Recognition of an Ancylostoma SEA domain-containing protein by a nanobody

The target was a SEA domain-containing protein from the hookworm Ancylostoma, and the sequence used may represent a single domain. The site lay along a helical stretch bearing tyrosines and polar and charged side chains, together with neighbouring loops.

Target sequence: MLRLLYLLFVARTVLSCAPGTGNDIATMTLRTNSHHSYSNPYYYTSRVEQEMRKLFRAHNINYDPNFVRITTRGENDKLVVTVQAYSVDCGRAPDFMSKLRRQIGDLIQSGHVSCSNGMEFNV

Starting nanobody sequence: QVQLVETGGGLVQPGGSLKLSCAASGSISNAPAMGWYRQAPGKQRELVATMFNDGNILSEDSVKGRFTISRDNAKNTVYLQMNSLKPEDTAVYYCNAKIGDGEFRSYWGQGTQVTVSS

Predicted structure:
């Protein structure tokens, strides 16, 4: 009951704030199937953002791009996408990130999540 | 510098069609991404469709099958063909170009109004 009411309250009161109760920073590293040197990084960051927005919408959470930074880099000739999410509750991150992994499974080989609270896991 | 000018907006009946044009002042043939966003009153600006220089296209789910993005590099112009228009498509439509290496810069047009109403 209290957690449901909290989520509904947060969704109603904030257009400019990230959801959740924590001040955690979650970093997700996504290794793609694509070669870094000929891939268009803007497609990958845009596709990841699109799927994140869908998941936020499905949970009635406002997506604020000021609290999400999506970047790319090369690693061993593969394109790697990095997602940093600020002001998150990392306790809920495994379930959310597993859902995101399923949505973008056609793009990536593997994912790793690291949280500022010390939590780490693969997706 | 790239300047973007949208045209083709207007008032249309539900089920109707419009074709938006975005004329660029510089070459867009090598822009990593060119596309269209829209913003309805009181809502956040949202992606409509983006064309990437590797041939990929990304579209918002609600417009897939109805809207088609294309470009004519000889005319430095990007198009959005909008078919089967609905009242919820009512918004200001903005052209966007992402240009640069590494960190891209976004260039925005001033917008064109599309109103779908009986």

None of these binders was made or assayed; all structures and binding effects were computed. Residues are numbered sequentially along each chain, without an antibody numbering scheme.

In the starting model, the nanobody's CDR2 loop lay against target N40, Y42, Y43, S46, R47 and Q50. CDR1 and CDR3 also met Y42, and framework residue D61 formed a salt bridge with target K54. Every mutation was in the nanobody, and each mutant was made from and compared with the baseline, the best design up to that point.

1. F104Q replaced a CDR3 phenylalanine that rested against target Y42. Predicted affinity rose, and the mutant became the baseline. Q104 made no lasting contact with the target, but nanobody Q44 gained a hydrogen bond to target R53, and nanobody E103 gained a backbone hydrogen bond to target Y42. Removing the ring may have let the nanobody settle into a position that allowed these bonds.

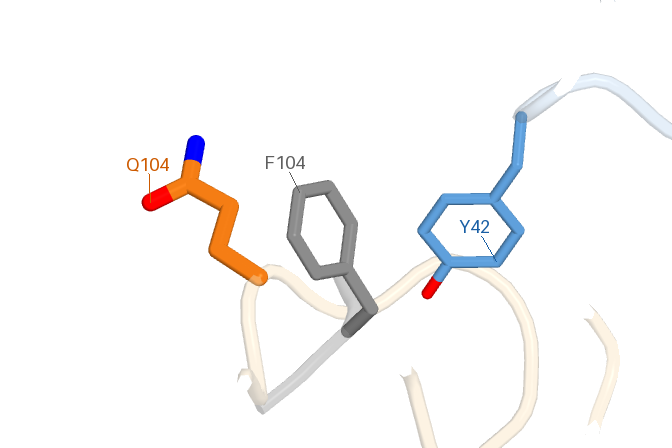
F104Q beside target Y42, with the old side chain in gray, the new one in orange and target residues in blue. The close-ups each come from a single predicted structure, whose polar contacts are dashed; the text goes by what most predictions agree on, which may be fewer bonds.

2. F52L changed a CDR2 phenylalanine that touched target N40, Y42, Y43 and S46. The mutation was predicted to weaken binding. Leucine reached only Y42 and Y43, and the nanobody shifted. Its Y37 met target R53, and its Q44 left R53 for target I61 and N62. The backbone bond from nanobody P32 to target N40 was lost, as was the contact of nanobody N56 with target Y43. A smaller, branched side chain probably could not fill the space of the flat ring.

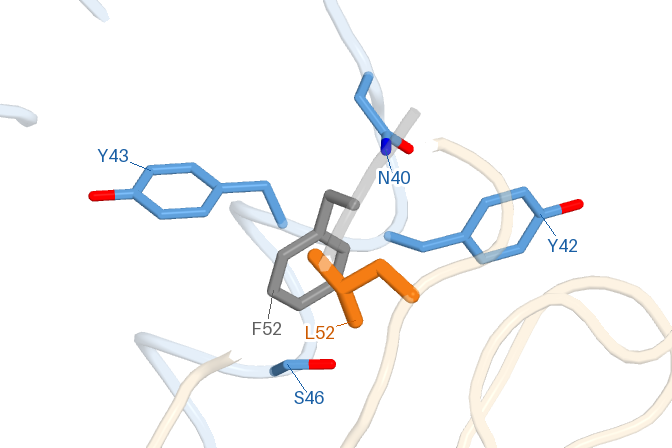
F52L with target N40, Y42, Y43 and S46.

3. L58R and G100L were made together. L58, in CDR2, lay against target S46, R47 and Q50, while G100, in CDR3, only grazed target Y42. Predicted affinity fell sharply, and the nanobody could not be placed reliably. Arginine may have been repelled by R47, or leucine may have crowded a loop that needed glycine, but the pairing left the cause open.

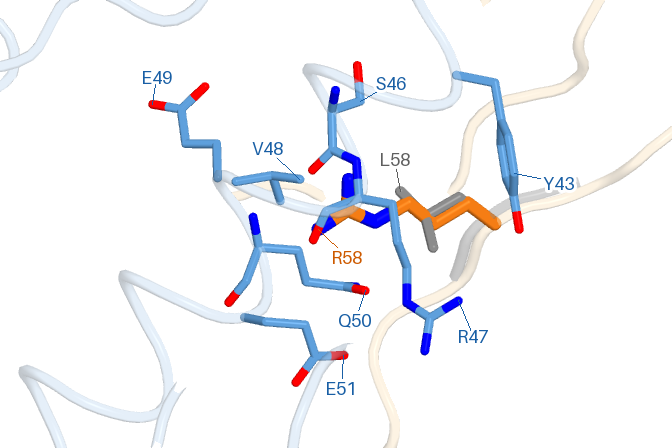
L58R, superimposed on the baseline pose, with target residues including Y43, S46, R47 and Q50.

4. N56Y altered a CDR2 asparagine touching target Y43, and the accompanying K98I altered a CDR3 lysine lying against target Y42. The pair was expected to hurt binding badly. No trustworthy binding arrangement emerged. Tyrosine added bulk and isoleucine removed a charge and a flexible chain, and either could have been responsible.

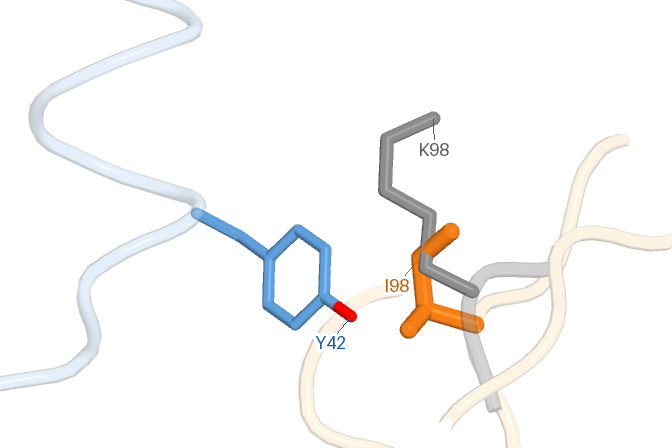
K98I, superimposed on the baseline pose, beside target Y42.

5. F52P put proline in place of the ring that spanned target N40, Y42, Y43 and S46. Predicted affinity fell. Proline touched only N40 and Y43. Nanobody A33 now met target Y42, Y37 bonded to target E49, and Q44 traded target R53 for the backbone of target I61. As with leucine, nanobody P32 lost its bond to N40 and nanobody N56 lost Y43, suggesting that the aromatic ring helped hold its neighbours in place.

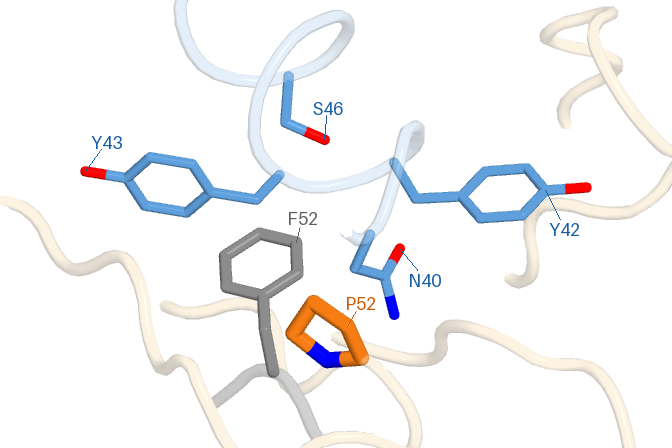
F52P with target N40, Y42, Y43 and S46.

6. L58F exchanged the leucine lying against target S46, R47 and Q50 for phenylalanine. This was predicted to weaken binding greatly, and the model no longer settled on a dependable complex. With no second mutation present, the loss could be assigned to position 58. The space along the helix may have suited leucine but been too tight for a rigid ring.

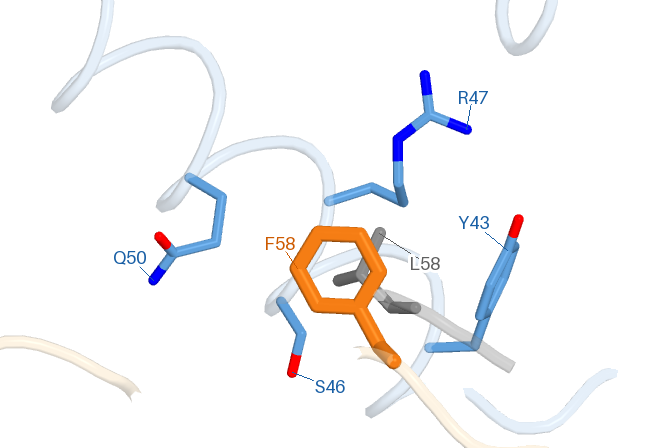
L58F with target Y43, S46, R47 and Q50.

7. F52Y added a hydroxyl to the ring that contacted target N40, Y42, Y43 and S46. The mutation was expected to help binding and was carried forward with F104Q. Tyrosine kept the packing against N40, Y42 and Y43 and formed a hydrogen bond to S46. Nanobody D54 gained a bond to the N40 backbone and L58 reached Y43, although E103 lost its bond to target Y42. The likely advantage was that tyrosine preserved the aromatic shape while giving the serine a polar partner.

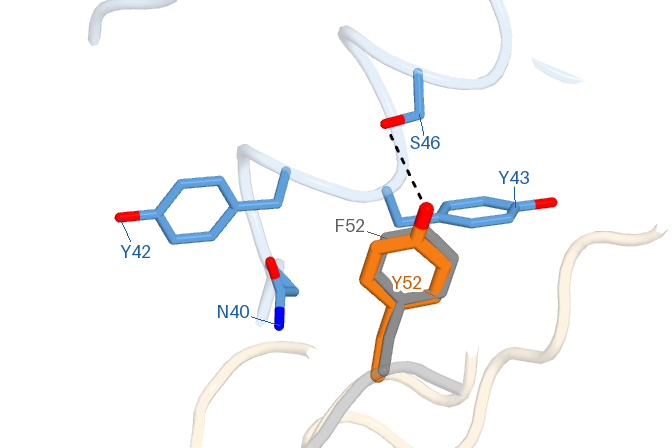
F52Y with target N40, Y42, Y43 and S46.

8. N53Q lengthened a CDR2 asparagine that was hydrogen-bonded to target N40. Predicted affinity fell. Glutamine offered the same amide group but hardly reached N40. Hydrogen bonds depend on distance and angle, and the extra methylene probably carried the amide out of alignment.

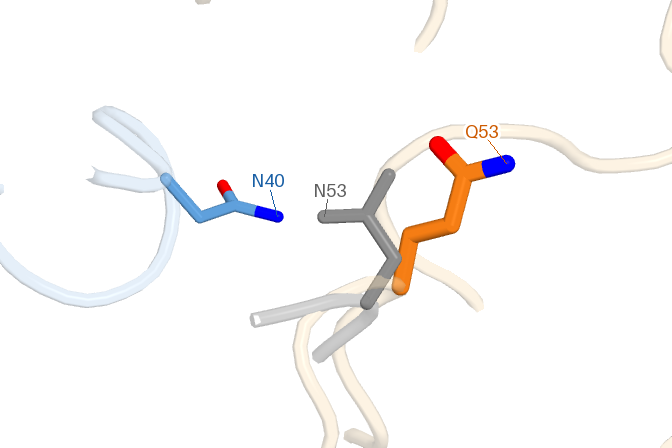
N53Q beside target N40.

9. D54W replaced a CDR2 aspartate that leaned on target N40 and bonded to its backbone. A large fall in predicted affinity followed, leaving the nanobody's position uncertain. Tryptophan lacked the carboxylate that could accept a backbone hydrogen bond, and it may also have been too large to sit beside the target loop.

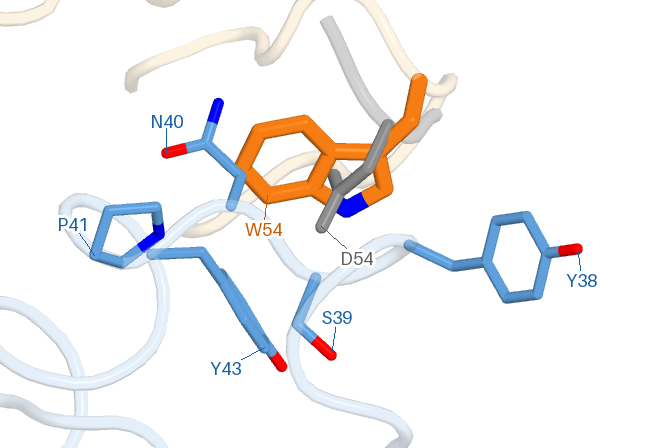
D54W, superimposed on the baseline pose, with target Y38, S39, N40, P41 and Y43.

10. N56A shortened the asparagine that touched target Y43. Binding was predicted to weaken greatly. Alanine kept no consistent contact with the target, and nearby nanobody D54 lost both its packing and its backbone bond at target N40. The asparagine therefore seemed to support the shape of the CDR2 turn as well as touching Y43.

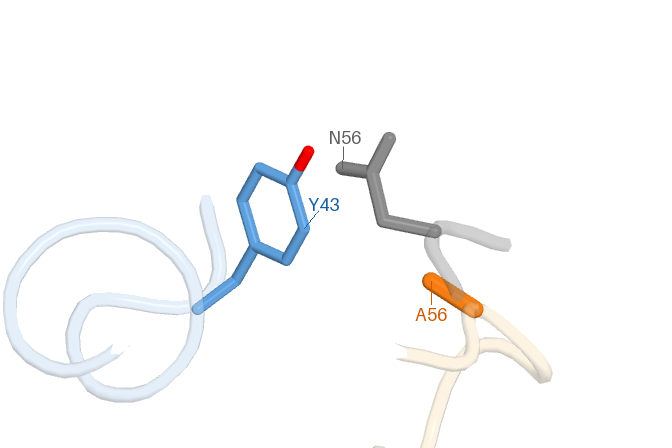
N56A beside target Y43.

11. P32S changed a CDR1 proline that rested on target Y42 and made a backbone hydrogen bond to target N40. Predicted affinity was essentially unchanged, and the baseline was kept. Serine preserved both interactions. Because the bond came from the main chain, it apparently did not require the proline ring.

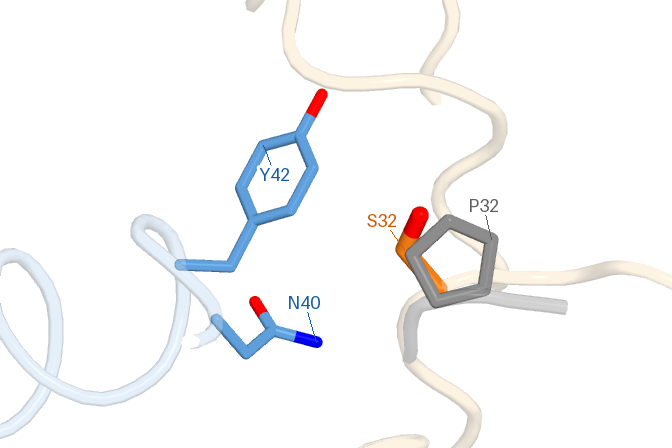
P32S with target N40 and Y42.

12. D54V substituted valine for the aspartate that touched target N40 and bonded to its backbone. The mutation was expected to hurt binding. Valine still lay against N40, but the hydrogen bond was gone. Its predicted cost was smaller than that of tryptophan, consistent with a position that favored both compact size and a hydrogen-bond acceptor.

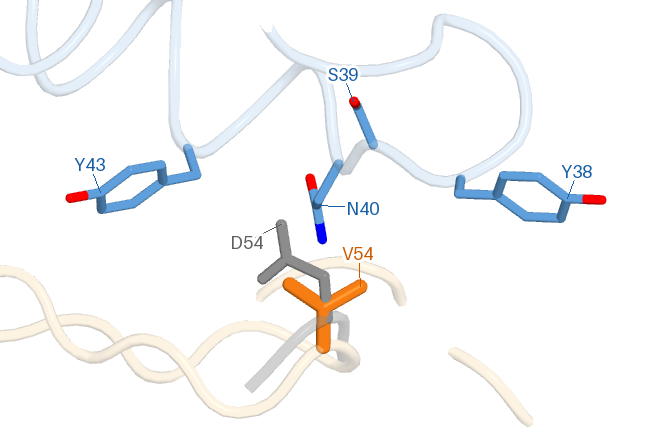
D54V with target Y38, S39, N40 and Y43.

13. P32M and D101E were combined. P32 touched target Y42 and bonded through its backbone to target N40, whereas D101, in CDR3, had no persistent target contact. Together they were predicted to strengthen binding, and both entered the baseline. Methionine retained the proline's interactions and extended to target P41, while E101 remained without a stable partner. The added nonpolar contact was a plausible explanation, but neither mutation was examined alone.

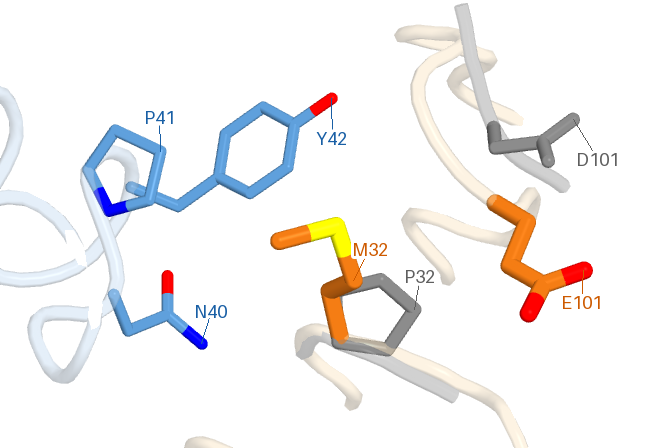
The P32M and D101E mutant with target N40, P41 and Y42.

14. D54S and N56G shortened both the aspartate bonded to the backbone of target N40 and the asparagine touching target Y43. Predicted affinity dropped steeply. The mutant had no reliable placement on the target. Serine may have been a poor substitute for the carboxylate, and glycine may have loosened the turn, though their effects could not be separated.

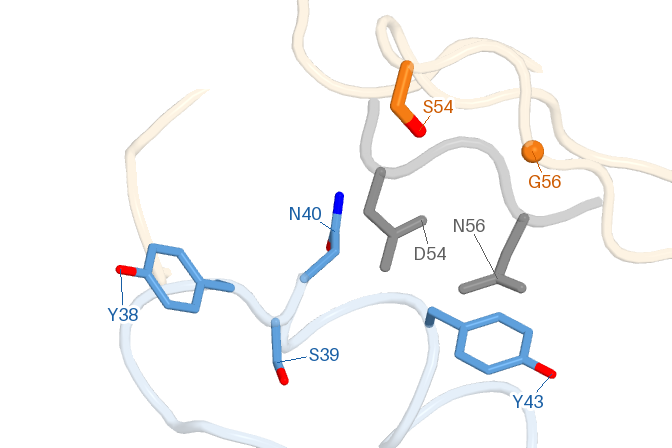
D54S and N56G, superimposed on the baseline pose, with target Y38, S39, N40 and Y43.

15. N53V removed the amide that was hydrogen-bonded to target N40. This was expected to hurt binding severely. Valine only brushed N40, and nanobody D54 also lost its bond and packing there. The damage exceeded that from glutamine, perhaps because a nonpolar side chain branching close to the backbone distorted the turn as well as giving up the bond.

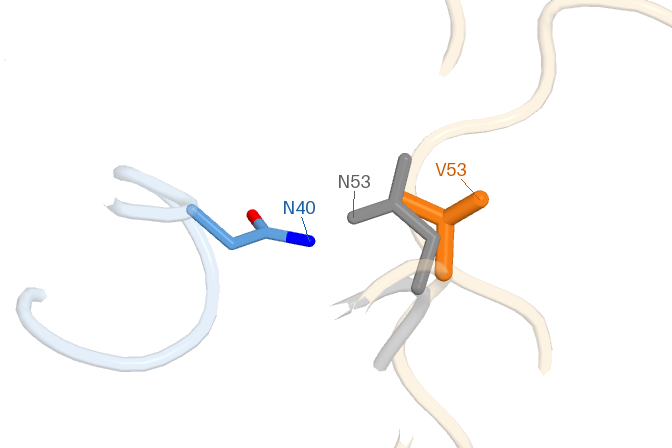
N53V beside target N40.

16. Y52K replaced the tyrosine that lay against target N40, Y42 and Y43 and bonded to S46. The mutant was predicted to bind far more weakly, and its orientation on the target was unresolved. Lysine offered no aromatic face and would probably have put a charge in a sheltered space, which could explain why it fared worse than leucine or proline had.

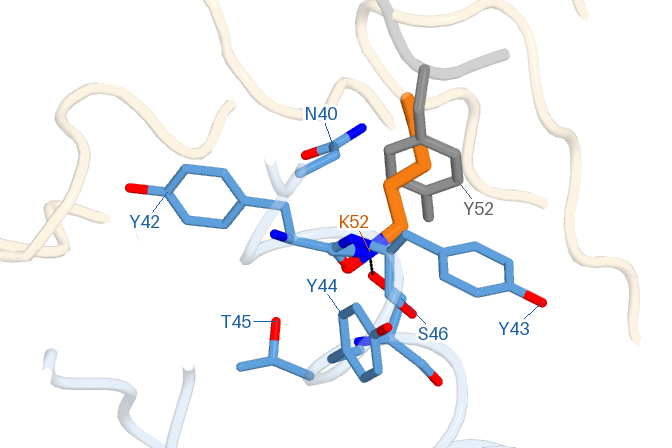
Y52K with target residues including N40, Y42, Y43 and S46.

17. N56W placed tryptophan where asparagine had touched target Y43. Predicted affinity fell a long way, and no convincing complex was obtained. An aromatic neighbour on the target was evidently not enough to make a large ring suitable. Since alanine had also fared badly, the turn probably depended on asparagine's particular size, polarity or backbone preferences.

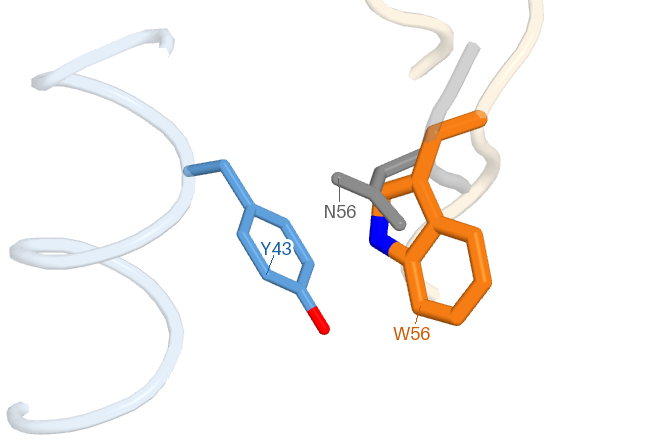
N56W, superimposed on the baseline pose, beside target Y43.

The best design overall was mutant 13, which carried P32M, F52Y, D101E and F104Q. It was predicted to bind far more strongly than the starting nanobody, although its modelled interface was only moderately certain.

Final nanobody sequence: QVQLVETGGGLVQPGGSLKLSCAASGSISNAMAMGWYRQAPGKQRELVATMYNDGNILSEDSVKGRFTISRDNAKNTVYLQMNSLKPEDTAVYYCNAKIGEGEQRSYWGQGTQVTVSS

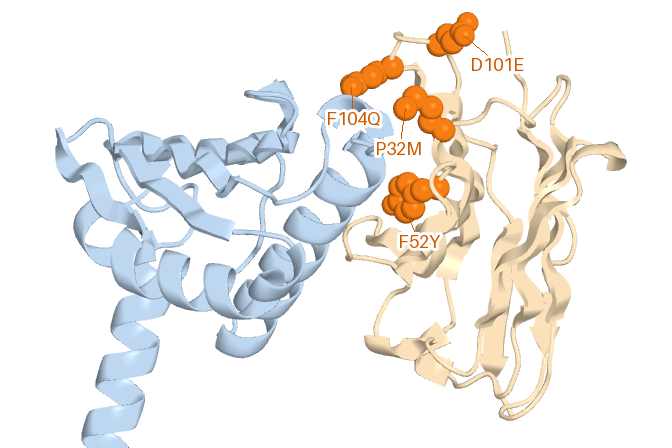
The whole final complex, with the target in pale blue, the nanobody in pale orange and side chains that differ from the start as orange spheres.

For this target, the predictions favored a closely fitted CDR2 against N40, Y42, Y43 and S46. Nanobody position 52 did best with an aromatic ring, particularly a tyrosine able to bond to S46. Around it, the preferred side chains were short and polar: asparagine at 53 and aspartate at 54 to bond with target N40, and asparagine at 56 beside target Y43. Leucine suited position 58, along target S46, R47 and Q50.

The edges appeared more tolerant. Position 32 kept its backbone bond to target N40 with proline, serine or methionine, and methionine also reached target P41. Glutamine was favored over phenylalanine at 104. In the final model, nanobody K98 rested on target Y42, S59 bonded through its backbone to target Q50, and Q44 bonded to target R53 and the backbone of Y63. Nanobody E60 and D61 formed salt bridges with target R57 and K54, respectively. None of these supporting residues was mutated alone, so their individual worth remained unknown.

The predictions argued against replacing the ring at 52 with a small or charged side chain, placing large rings at 54, 56 or 58, and lengthening the amide at 53. They also argued against stripping the polar groups from 53, 54 and 56, where one mutation could cost a neighbour its contacts too.